The target is the bacterial divalent-cation tolerance protein CutA, and the starting design is a 124-residue nanobody.

Target sequence: MKTAHSDIVIALTTTDSRESAQKIAAFLVQEHVVACVNIIPGISSVYYWQGKVVSEDEHLLVIKTTRARAETIKSRLSEIHHYQVPELVILPVIDGLPDYLNWVEETVAIHKPETATD

Starting binder sequence: QVQLQESGGGLVQAGDSLRLSCAASGRTSSVKNMGWFRQAPGKEREFVAGINLIIGDTHYADFVKGRFTISRDNVKNTVYLQMNSLKPEDTAVYYCAASRLGFKRGSVDNYDYWGQGTQVTVSS

All structures and binding outcomes here are computed predictions, not measurements. Numbering runs sequentially along each chain rather than following an antibody scheme.

The binder's CDR2 lies against a helical surface, where Ile54 and Ile55 pack on target Phe27 and Ile80, and Asp57 hydrogen-bonds to target Ser20. In CDR1, Lys32 forms a salt bridge with target Glu79. CDR3 follows the target loop bearing His82 and Gln84.

## Candidate 1

Ser99→Gly, Leu101→Lys and Ser107→Pro replace CDR3 residues that have no steady target contact. Owing to these swaps, the modelled complex strengthens, and this becomes the running best.

Lys101 packs on target Gln84, and the Pro107 backbone hydrogen-bonds to it. Binder Lys104 gains a salt bridge with target Asp16, while Gly102 loses its backbone bond to target Ser78. The loop appears to resettle, though no single swap can be credited.

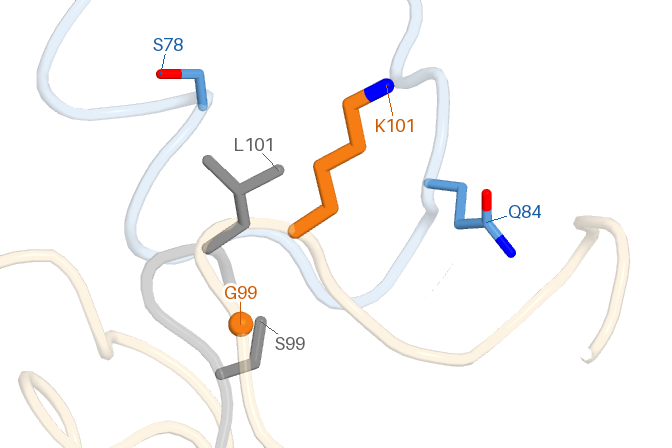
Leu101→Lys and Ser99→Gly near target Ser78 and Gln84, with old side chains gray, new ones orange and target residues blue. Only one of the repeated predictions is pictured each time, with dashes for its possible hydrogen bonds; a bond that most other predictions lack is treated as absent in the text.

## Candidate 2

Gly102→Tyr, Lys104→Arg and Arg105→Val alter CDR3. Gly102 grazes the target's His81–Gln84 loop, Lys104 pairs with target Asp16, and Arg105 now bonds to target Tyr47, Tyr83 and Glu58. The swaps are expected to weaken binding greatly.

No reliable pose emerges. Valine cannot reproduce arginine's polar bonds, and tyrosine may crowd the loop.

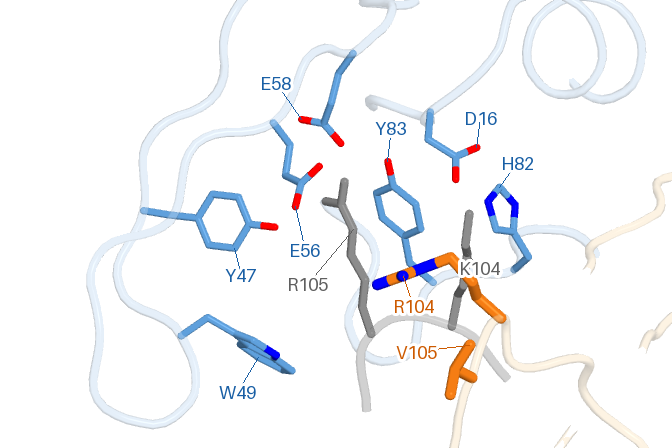
Lys104→Arg and Arg105→Val with target Asp16, Tyr47, Glu58 and Tyr83.

## Candidate 3

Gly56→Asp changes a CDR2 residue that only brushes target Lys23. Carrying it, the binder forms a predicted interaction stronger than that of the running best, and the swap is kept.

Asp56 hydrogen-bonds to Lys23 through its backbone. No salt bridge appears, so the aspartate may help by steadying the turn or through longer-range attraction to the lysine.

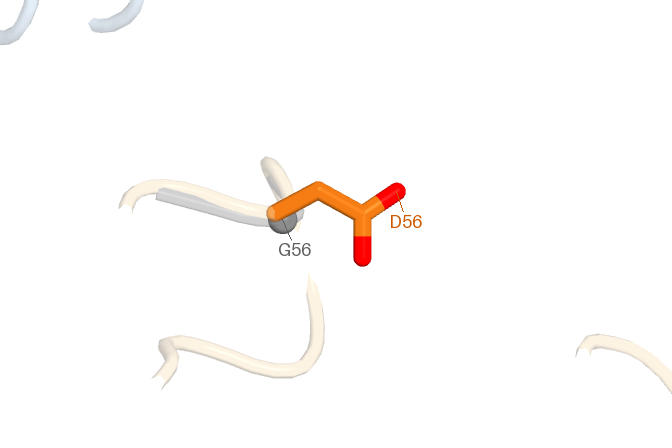
Gly56→Asp, with no target residue close enough to draw.

## Candidate 4

Asn110→Asp changes a CDR3 residue that packs on and hydrogen-bonds to target Gln84. This variant is predicted to bind about as tightly as the running best and is not retained.

Asp110 bonds to Gln84 through its backbone, while binder Pro107 loses its own bond there. The added charge seems to offer nothing beside this neutral partner.

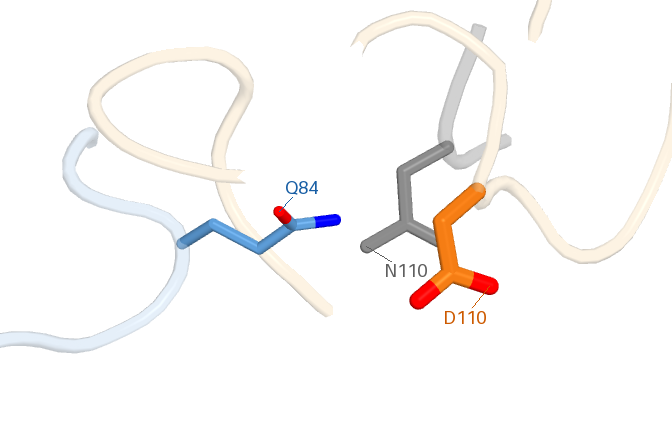
Asn110→Asp beside target Gln84.

## Candidate 5

Pro107→Asn replaces the proline whose backbone bonds to target Gln84. The modelled complex stays about as stable as before, and proline remains.

Asn107 packs on Gln84. Binder Lys104 gains bonds to the backbone of target Ser78 and His81, while Phe103 loses its backbone bond to target His82. These changes may cancel out.

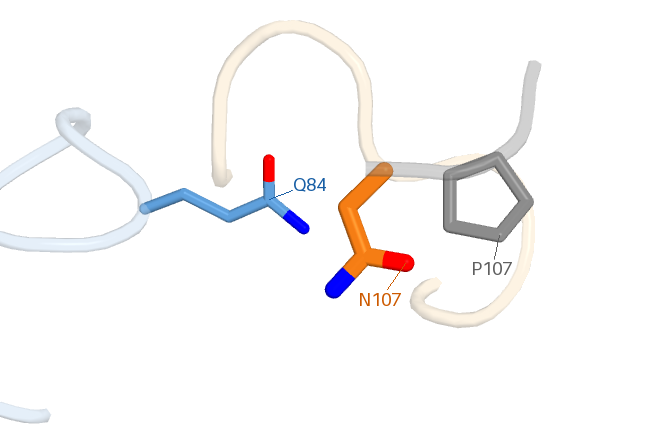
Pro107→Asn beside target Gln84, with the old binder laid onto the new pose.

## Candidate 6

Lys32→Ser, Asp57→Ala and Arg105→Tyr span all three CDRs. On the target, Lys32 packs on Glu79, Asp57 bonds to Ser20, and Arg105 bonds to Tyr47, Tyr83, Glu56 and Glu58. The combination is expected to weaken binding sharply.

Ser32 bonds to the Glu79 backbone, but Ala57 merely skims Lys23 and Tyr105 only packs on Tyr83. The lost hydrogen bonds and salt bridges are the likely cost.

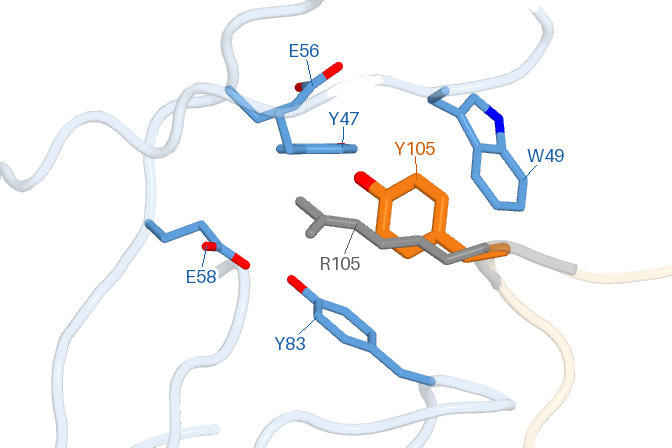
Arg105→Tyr among target Tyr47, Trp49, Glu56, Glu58 and Tyr83.

## Candidate 7

The swaps are Ile54→Pro, Asp57→Glu and Gly102→Met. Ile54 packs on target Phe27, Glu79 and Ile80, Asp57 bonds to target Ser20, and Gly102 skirts the His82 loop. Carrying them, the binder forms a far weaker predicted interaction than the running best.

Its placement is uncertain. Proline may distort CDR2, and the longer glutamate and methionine may not fit.

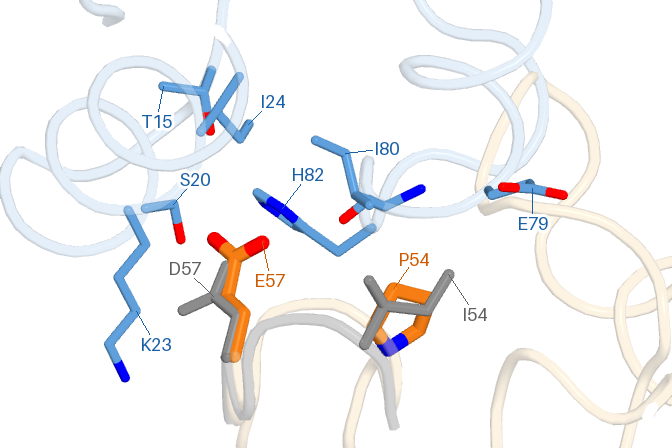
Asp57→Glu and Ile54→Pro near target Ser20, Lys23 and Ile80, with the variant laid onto the earlier pose.

## Candidate 8

Asp57→Arg, Gly102→Leu and Pro107→Val replace residues that meet target Ser20, the His82 loop and Gln84, respectively. This variant is predicted to bind much less tightly than the running best.

No dependable pose results. Arginine would bring positive charge near target Lys23, and leucine adds bulk where glycine had none.

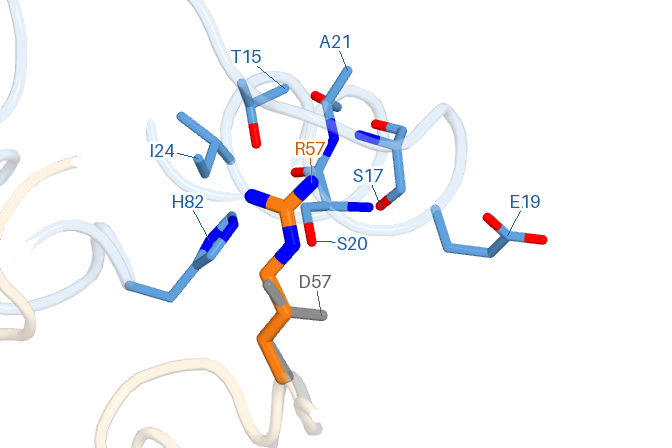
Asp57→Arg near target Glu19, Ser20 and His82, with the variant laid onto the earlier pose.

## Candidate 9

The swaps are Ile55→Val, Arg100→Ile and Gly102→Thr. Ile55 packs on target Lys23, Ile24, Phe27 and Ile80, while Arg100 grazes target Ser78 and Gly102 the adjoining loop. Owing to these changes, the modelled complex weakens greatly.

The pose is again unresolved. Valine may underfill the hydrophobic patch, but the recurring loss of Gly102 is also suspect.

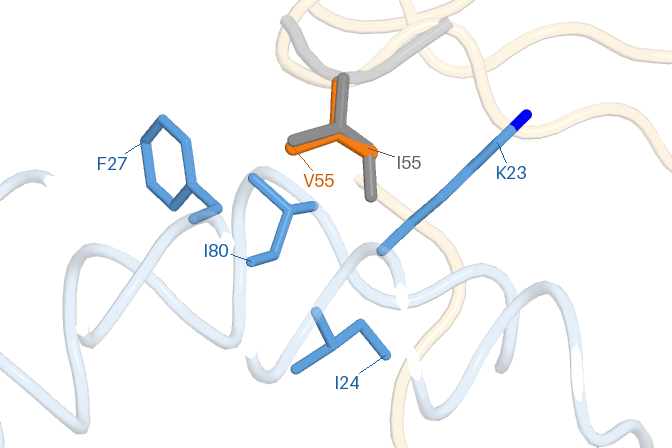
Ile55→Val against target Lys23, Ile24, Phe27 and Ile80, with the variant laid onto the earlier pose.

## Candidate 10

Tyr111→Ile changes a CDR3 residue with no steady target contact. It is expected to improve binding and joins the running best.

Ile111 makes no steady contact either, so the interface contacts do not explain the gain.

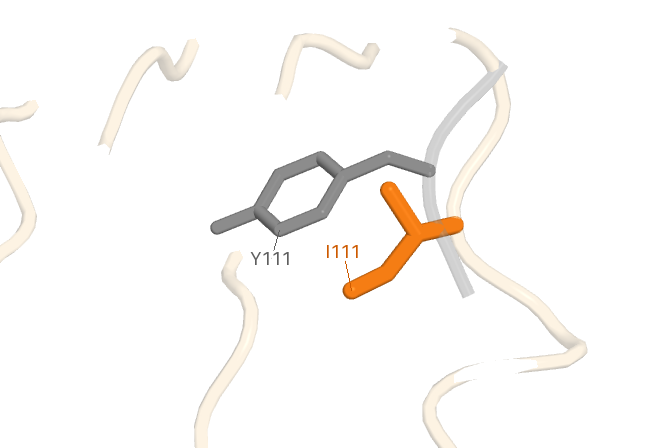
Tyr111→Ile, with no target residue near enough to draw.

## Candidate 11

Lys32→Ile, Ile55→Tyr and Arg105→Tyr replace the binder's contacts with target Glu79, the Phe27 patch and the Glu56/Glu58 pair, respectively. Carrying them, the binder forms a predicted interaction much weaker than that of the running best.

Ile32 still packs on Glu79, Tyr55 bonds to the target Ile80 backbone, and Tyr105 bonds to target Asp16. However, the glutamate salt bridges vanish, and binder Asn52 and Ile54 stop packing on Ile80. The new bonds apparently cannot compensate.

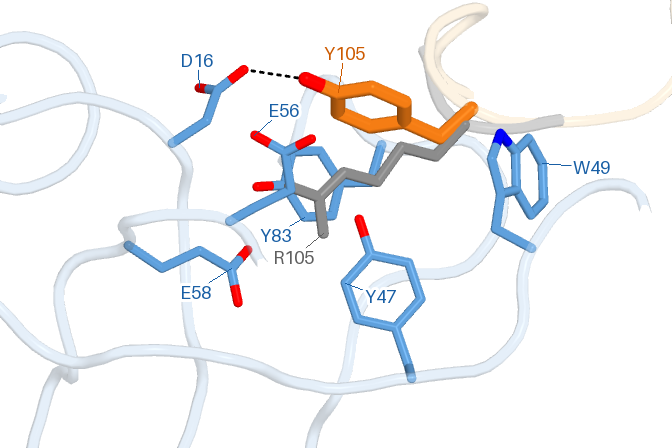
Arg105→Tyr with target Asp16, Glu56, Glu58 and Tyr83.

## Candidate 12

The swaps are Lys32→Tyr, His59→Gln and Pro107→Tyr. The old residues meet target Glu79, His82 and Gln84, respectively. This variant is predicted to bind more tightly than the running best and replaces it.

Tyr32 still packs on Glu79. Gln59 hydrogen-bonds to target Ser20 and His82, a role suited to an amide that both donates and accepts. Tyr107 keeps the backbone bond to Gln84 and adds aromatic packing on target Trp49. Either addition could contribute.

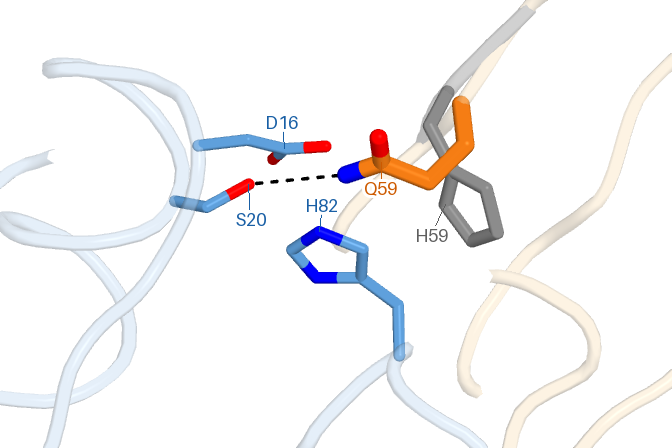
His59→Gln beside target Asp16, Ser20 and His82.

## Candidate 13

The swaps are Asp57→Tyr, Arg105→Ile and Ile111→Thr. On the target, Asp57 bonds to Ser20, Arg105 to Tyr47, Tyr83 and Glu58, and Ile111 at most brushes Gln84. Owing to these swaps, the modelled complex weakens markedly.

Tyr57 bonds to target Ser17 and spreads onto His82, apparently displacing binder Gln59, which loses its contacts. Ile105 packs on target Trp49 but cannot make arginine's polar bonds. Thr111 stays peripheral.

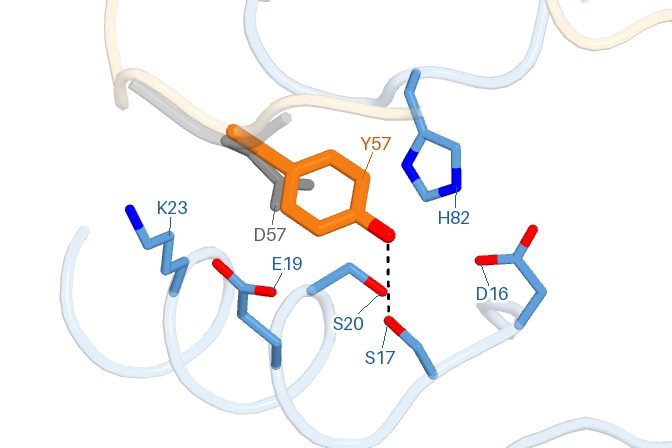
Asp57→Tyr near target Ser17, Glu19, Ser20, Lys23 and His82.

## Candidate 14

Lys101→Gly, Phe103→Arg and Arg105→Tyr alter CDR3. Lys101 packs on target Gln84, Phe103 shares a backbone bond with target His82, and Arg105 pairs with target Glu58. The swaps are expected to weaken binding severely.

No trustworthy pose is found. An arginine at 103 seems not to make up for its removal at 105, and glycine may loosen the loop.

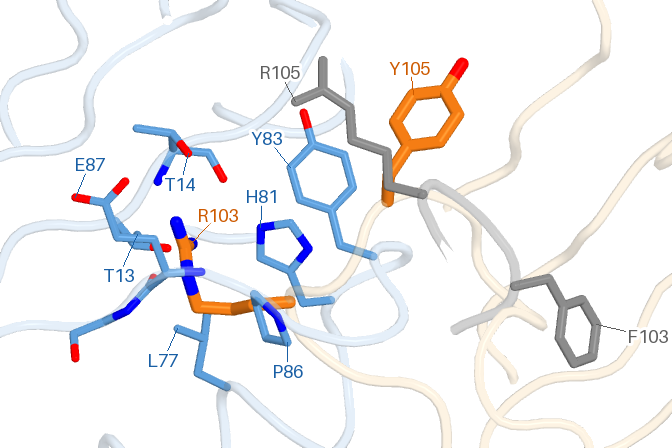
Phe103→Arg and Arg105→Tyr near target Leu77, His81 and Tyr83, with the variant laid onto the earlier pose.

## Candidate 15

Gly102→Trp, Lys104→Thr and Arg105→Trp replace the glycine beside the target's His82 loop and the salt-bridge partners of target Asp16 and Glu58. Carrying them, the binder forms a far weaker predicted interaction than the running best.

It has no settled pose, plausibly because bulky rings arrive just as both positive charges leave.

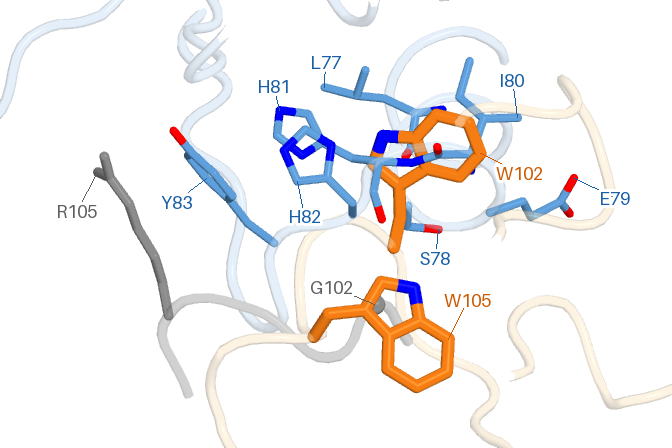
Arg105→Trp and Gly102→Trp along target Leu77 to Tyr83, with the variant laid onto the earlier pose.

## Candidate 16

Tyr32→Leu changes the CDR1 residue packed on target Glu79. This variant is predicted to bind about as tightly as the running best, and tyrosine stays.

Leu32 also packs on Glu79, suggesting that the aromatic ring is dispensable.

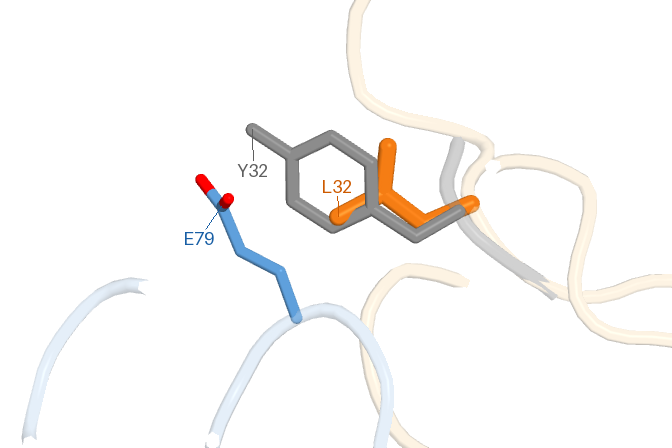
Tyr32→Leu beside target Glu79.

## Final design and target preferences

Candidate 12 is the overall best, with a confidently modelled interface and far stronger predicted binding than the start. It carries Lys32→Tyr, Gly56→Asp, His59→Gln, Ser99→Gly, Leu101→Lys, Pro107→Tyr (originally serine) and Tyr111→Ile.

Final binder sequence: QVQLQESGGGLVQAGDSLRLSCAASGRTSSVYNMGWFRQAPGKEREFVAGINLIIDDTQYADFVKGRFTISRDNVKNTVYLQMNSLKPEDTAVYYCAAGRKGFKRGYVDNIDYWGQGTQVTVSS

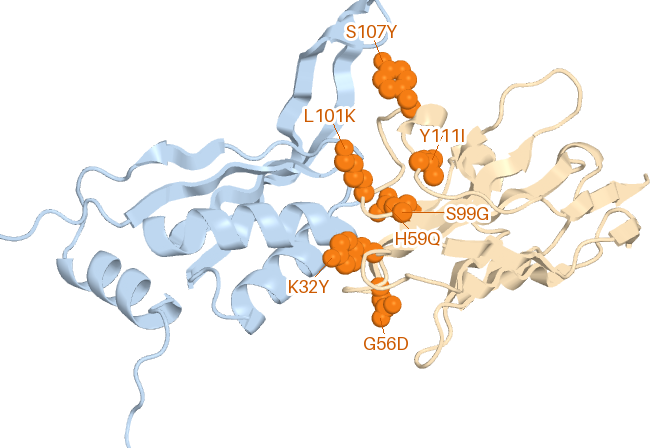
The final complex, with the target pale blue, the binder pale orange and side chains that differ from the start as orange spheres.

In CDR2, the predictions favor hydrophobic Ile54 and Ile55 on target Phe27 and Ile80, aspartate at 56 and 57 near target Lys23 and Ser20, and an amide at 59 bridging Ser20 and His82. In CDR3, they favor backbone bonds to target His82 and Gln84, with Lys104 facing Asp16 and Arg105 facing Glu58, Tyr47 and Tyr83. A tyrosine at 107 can reach target Trp49, and isoleucine is preferred to tyrosine at 111. Position 32 is more permissive.

The predictions disfavor adding a side chain at Gly102 or replacing Asp57 or Arg105. Every such candidate fares far worse, although each carries other swaps, so the individual costs remain inferred.